# Designing a minibinder against a ParB-like protein

The target was the ParB-like nuclease domain-containing protein from Amycolatopsis marina, possibly a single domain of it.

Target sequence: MFGRFIRTELNWDAAARSGCHVSTRNCRLRTELGEFHTVWYLGPHGGRAGVNDPSARPLRVREAGAPALLTAERNLVVREFENEFVRAGAPATLELPVYETESGVRILLDGNHRAVAAHRSGLPVDLLIHRLHGPADAAILPDLVHYRG

Starting binder: MEENDEELLAFAEVLARNKVIGNPKEKEIMRDIEDRTPRLRAEGKSPLEIVKEIQEFLRERFR

All structures and outcomes here were computed rather than measured, so the scores only predict binding.

## The first helix and its supporting residues

The first design, Glu7Gln/Phe11Tyr, ranked worse than the starting binder. Both replacements lay in helix 1. Gln7 kept the hydrogen bond to the backbone of target Val22 but no longer packed against that residue. Tyr11 retained phenylalanine's largely hydrophobic surroundings, including target Trp12, Pro97 and Leu109, and added hydrogen bonds to the backbone of Val98 and His130. These may not have repaid the cost of burying a hydroxyl.

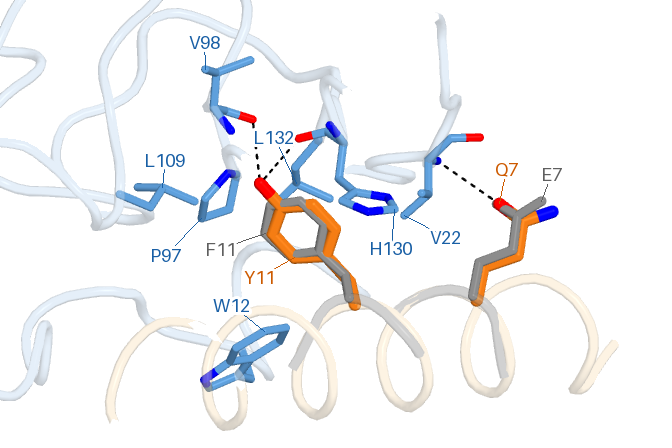
Phe11Tyr and Glu7Gln near target Trp12, Val22, Val98 and His130, with old side chains gray, new ones orange and target residues blue. Here and below, any dashes link polar atoms that lie close in one sampled model; some don't hold up in repeat predictions, and the text doesn't count them.

Val14Ile/Asn23His scored about level with the parent sequence, still the starting binder. Ile14 rested on target His130 as valine had, though without reaching Pro97. In the loop after helix 1, Asn23 had no lasting contact, and histidine only grazed target Phe2.

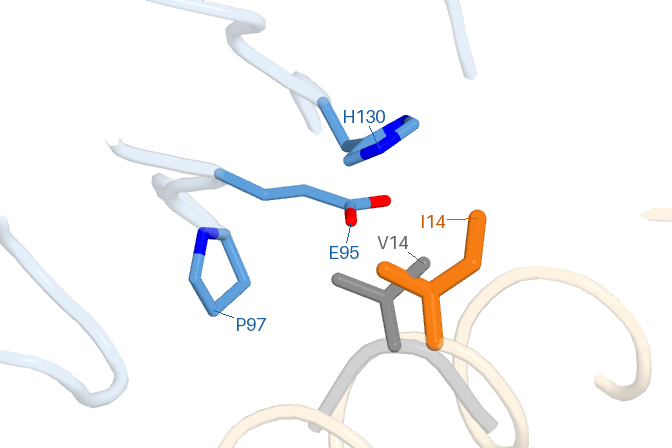
Val14Ile beside target Glu95, Pro97 and His130.

With Leu8Ala/Lys52Glu, the modelled interaction became far weaker. Leu8 had covered target Trp12 and Ala16, while Lys52 in helix 3 had formed a salt bridge with target Asp13. The design could not be placed reliably on the target, but shrinking a hydrophobic side chain and setting an acid opposite an acid were both plausible causes.

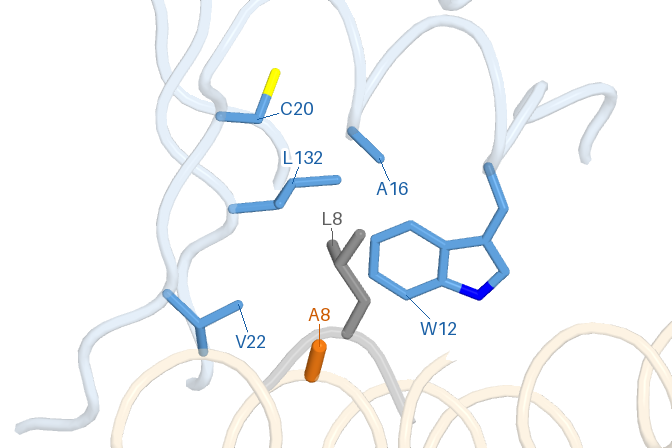
Leu8Ala with target Trp12, Ala16 and Cys20.

Asn18Ser/Phe62Leu was superior by the score and became the parent sequence. Asn18 had hydrogen-bonded to target Arg114 and the backbone of Glu95. Serine gave up the Glu95 bond but bonded to Asp110, and engaged Arg114 through both side chain and backbone. A small hydroxyl-bearing residue seemed to suit this polar spot. Near the binder's C-terminus, Phe62 had brushed target Gly3 and leucine found no steady partner, though its contribution could not be separated.

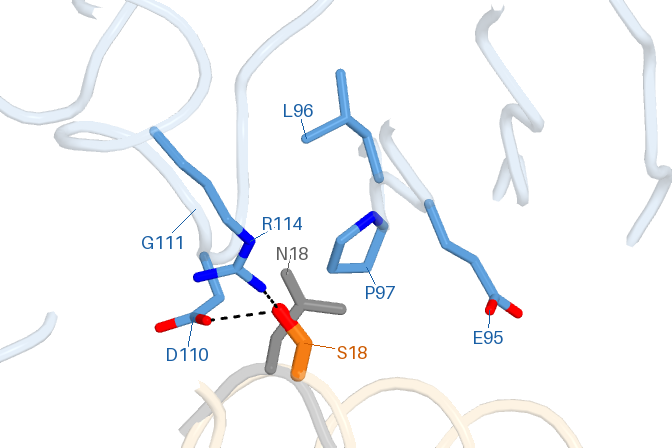
Asn18Ser among target Glu95, Pro97, Asp110 and Arg114.

Phe11Pro/Asn23Asp ranked far worse, and no dependable complex emerged. Proline removed the ring that had lain among target Trp12, Val22, Pro97, Leu109 and His130 through Leu132. Lacking a backbone NH, it probably also disrupted helix 1. Position 23, which had no stable contact to lose, was the less likely cause.

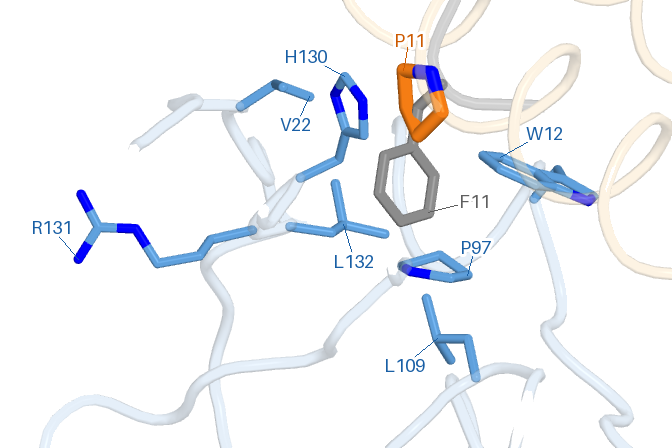
Phe11Pro with target Trp12, Val22, Pro97, Leu109 and Leu132.

The modelled interaction weakened with Val14Thr/Leu15Met. Thr14 still met target His130, and Met15 kept leucine's partners, target Trp12, Pro97 and Leu109. However, binder Arg17 lost its salt bridge with target Glu95, and binder Ser18 stopped packing on Pro97. A more polar residue at 14 or a more flexible one at 15 may have loosened the fit.

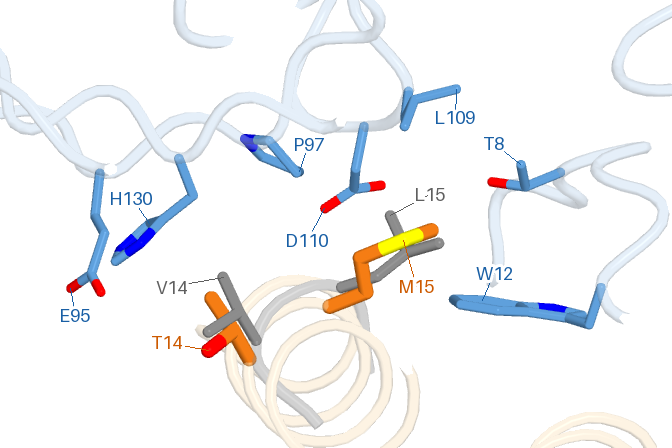
Leu15Met and Val14Thr near target Trp12, Pro97, Leu109 and His130.

Arg17Lys/Asn23Glu left the ranking essentially unchanged. Lys17 did not maintain arginine's salt bridge with target Glu95, and position 23 remained without a steady contact. The bridge therefore appeared dispensable, as ion pairs competing with water often are.

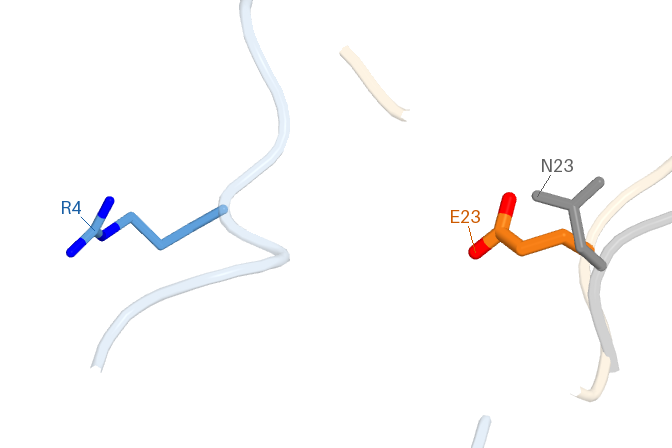
Asn23Glu with target Arg4.

## The surface around target Trp12 and Asp110

Glu7Phe/Ala12Leu was far inferior to the parent sequence by the score. Phe7 packed against target Val22 but could not reproduce glutamate's hydrogen bond to its backbone. Leu12 touched target Trp12, as alanine had, and binder Leu48 now reached that ring too. The contacts did not account for so large a drop, although the added bulk may have crowded the interface.

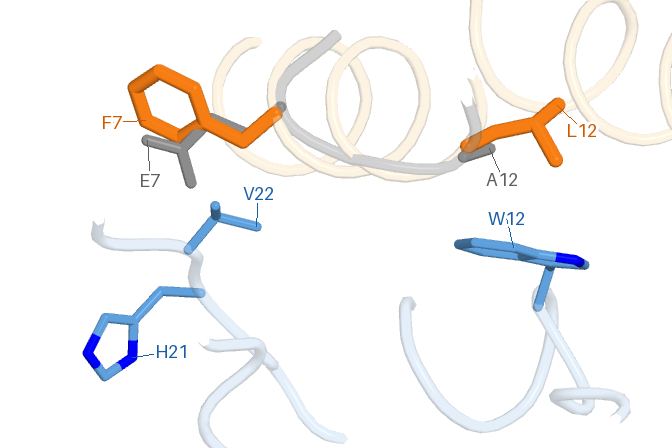
Glu7Phe and Ala12Leu near target Trp12, His21 and Val22.

Leu15Phe/Val51Gln ranked worse. Phe15 kept target Trp12 and Leu109 but traded Pro97 for Thr8 and Asp110. In helix 3, Gln51 put a longer, polar side chain where valine had met Trp12. Binder Leu48 lost touch with target Ala16, and binder Arg59 lost its salt bridge with target Glu9, suggesting that the larger residues had displaced helix 3.

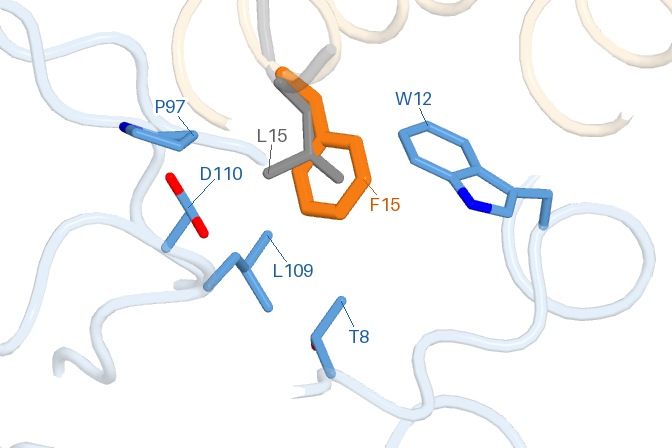
Leu15Phe among target Thr8, Trp12, Pro97, Leu109 and Asp110.

Glu7Ala/Lys19Arg made no appreciable difference to the score. Ala7 still touched target Val22, without the backbone hydrogen bond. At the end of helix 1, Arg19 lost lysine's salt bridge with target Asp110 but kept the packing and backbone bond there, and added a hydrogen bond to the backbone of target Thr8. The replacements may have offset each other, or each may have mattered little.

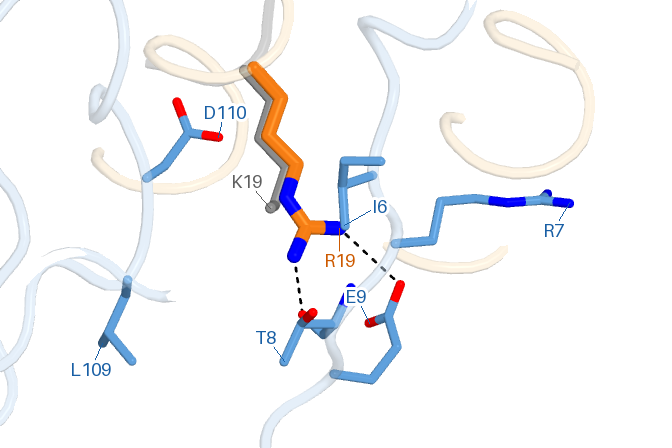
Lys19Arg near target Thr8 and Asp110.

Val14Ser/Arg17Ser gave a weaker modelled interaction. Ser14 hardly reached target His130, and Ser17 lost the bridge to target Glu95. Because that bridge had disappeared earlier without penalty, reduced packing at 14 was the likelier explanation, consistent with isoleucine's tolerance and threonine's poorer showing. Serine's modest helix propensity may also have counted.

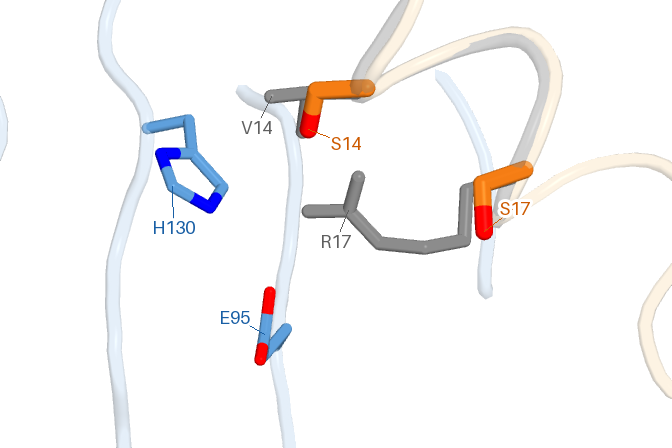
Val14Ser and Arg17Ser beside target Glu95 and His130.

Leu8Ala/Ile21Arg ranked far worse. Ala8 kept contact with target Trp12 but not Ala16. In the loop, Ile21 had packed against target Arg114, and arginine now brought a like charge close to it. Binder Glu7 also lost its hydrogen bond to target Val22. Both Leu8Ala designs had fallen sharply, but each also carried a potential charge repulsion, so the cost of alanine alone remained uncertain.

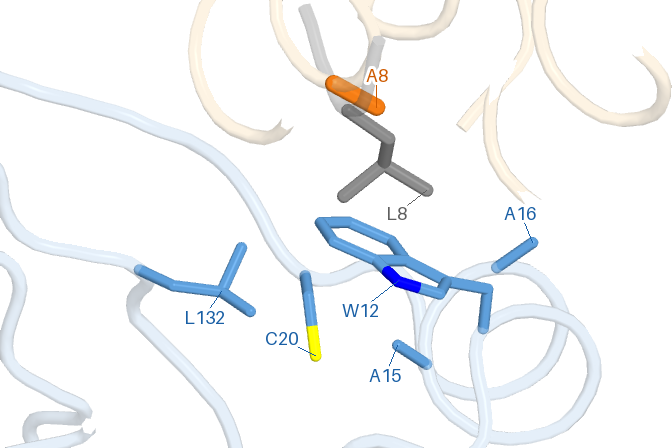
Leu8Ala with target Trp12, Ala15, Ala16 and Cys20.

The modelled interaction grew stronger with Lys19Arg/Val51Ala, which became the parent sequence. Arg19 again gave up the Asp110 salt bridge and bonded to the backbone of target Thr8, while packing on Ile6 and Asp110. Ala51 still touched target Trp12. Binder Leu15 left that ring, but binder Lys52 joined it, and Gln55 gained packing on target Glu9 and a hydrogen bond to the backbone of Leu10. The smaller residue at 51 may have let helix 3 settle closer, although neither replacement was tested alone.

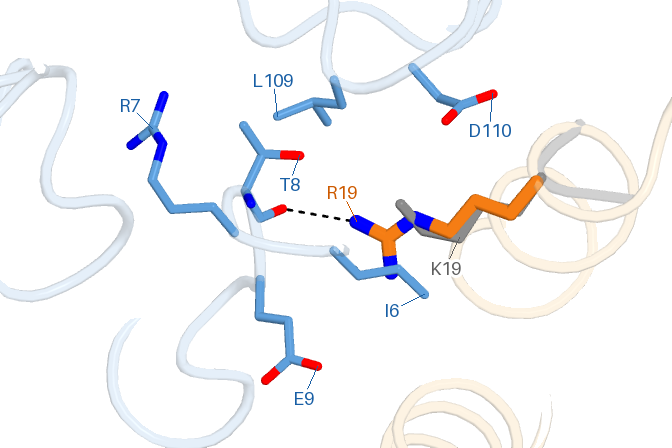
Lys19Arg with target Ile6, Thr8 and Asp110.

## The hydrophobic patch and its polar rim

By the score, Leu8Ile/Phe11Tyr was inferior to the new parent sequence. The beta-branched Ile8 kept target Trp12 and Ala16 but missed Cys20, which leucine had reached. Tyr11 again bonded to the backbone of target Val98 and His130, this time losing Pro97, and binder Ile21 came away from target Arg114. Extra hydrogen bonds had rescued neither tyrosine design, suggesting that this site preferred a nonpolar ring.

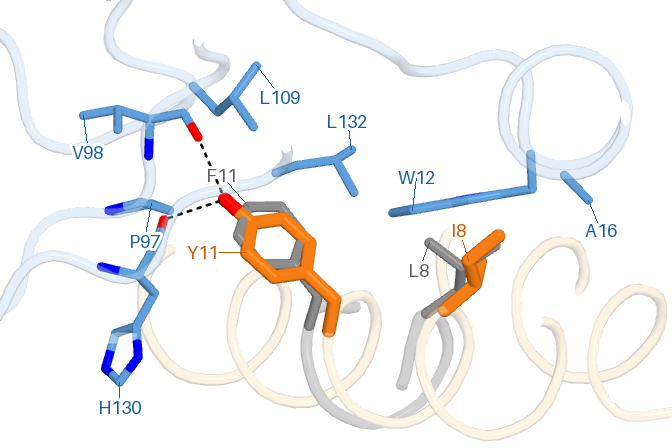
Phe11Tyr and Leu8Ile near target Trp12, Ala16, Pro97, Val98 and His130.

Leu15Arg/Ser18Arg made the modelled interaction much weaker. Arg15 bonded to the backbone of target Thr8 and Leu109, but placed a charge at leucine's hydrophobic site by Pro97 and Leu109. Arg18 gained a salt bridge with target Glu95 while forfeiting serine's bonds to Asp110 and Arg114 and approaching Arg114's positive charge. Binder Arg19 also lost its Thr8 bond. Charge burial and repulsion probably outweighed the gains.

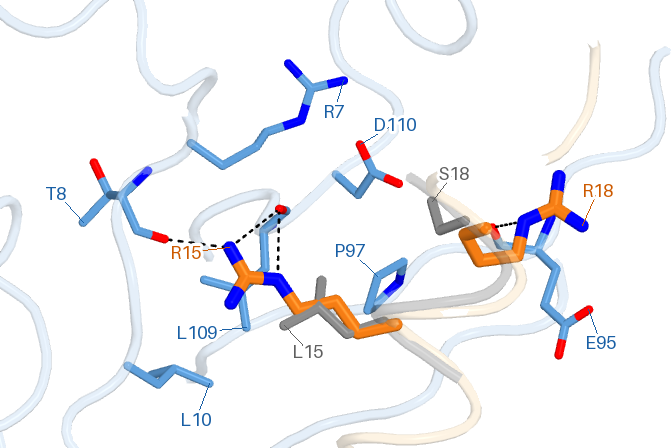
Leu15Arg and Ser18Arg near target Thr8, Glu95, Pro97, Leu109 and Asp110.

Arg19Lys/Leu48Phe ranked worse. Lys19 stayed against target Ile6 and Asp110, exchanging the Thr8 hydrogen bond for one from its own backbone to Asp110. Phe48 spread beyond leucine's partner, target Ala16, onto Trp12, Ala15 and Cys20. Meanwhile binder Leu8 lost Trp12 and Ala16, and binder Asn4 lost its bond to the backbone of Cys20. The ring seemed to have gained its contacts at the expense of helix 1.

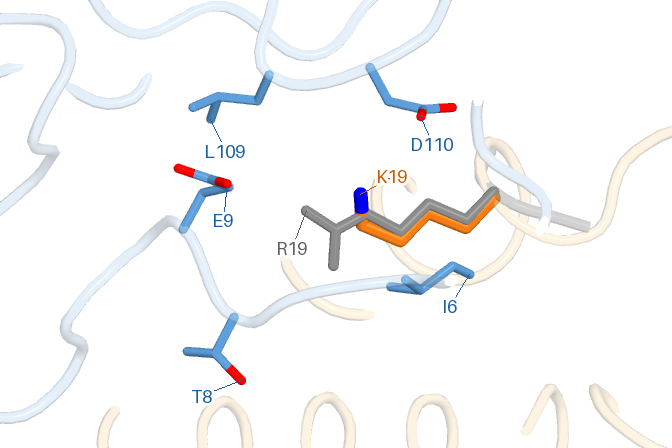
Arg19Lys with target Ile6, Thr8 and Asp110.

## The interface as a whole

The best design carried Asn18Ser/Lys19Arg/Val51Ala/Phe62Leu. It ranked far better than the starting binder, and its interface was predicted with confidence.

Final binder: MEENDEELLAFAEVLARSRVIGNPKEKEIMRDIEDRTPRLRAEGKSPLEIAKEIQEFLRERLR

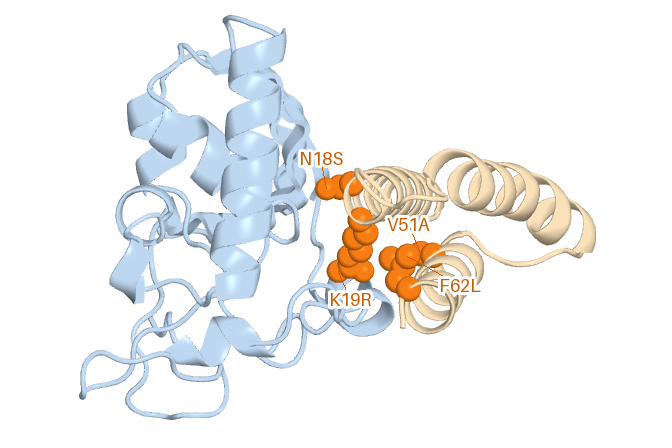
The final complex, with the target pale blue, the binder pale orange and side chains differing from the start as orange spheres.

The predictions favored a closely fitted hydrophobic face on helix 1: Leu8 against target Trp12, Ala16 and Cys20, Phe11 among Trp12, Val22, Pro97, Leu109 and Leu132, and Leu15 against Pro97 and Leu109. Binder position 14 suited valine or isoleucine beside target His130.

At the rim, they favored a small polar residue at 18 for target Asp110 and Arg114, Arg19 reaching the backbone of target Thr8, and nonpolar Ile21 against Arg114. In helix 3, the preferred arrangement had Leu48 on target Ala16, a small residue at 51 beside Trp12, Lys52 opposite Asp13 and Gln55 bonding to Leu10 and Trp12. Binder positions 17 and 23 appeared more permissive.

Since replacements came in pairs, individual preferences remained inferences. On that footing, the predictions argued against proline within helix 1, polar or charged groups in the hydrophobic patch, shrinking Leu8, extra bulk around target Trp12, and like charges facing target Asp13 or Arg114.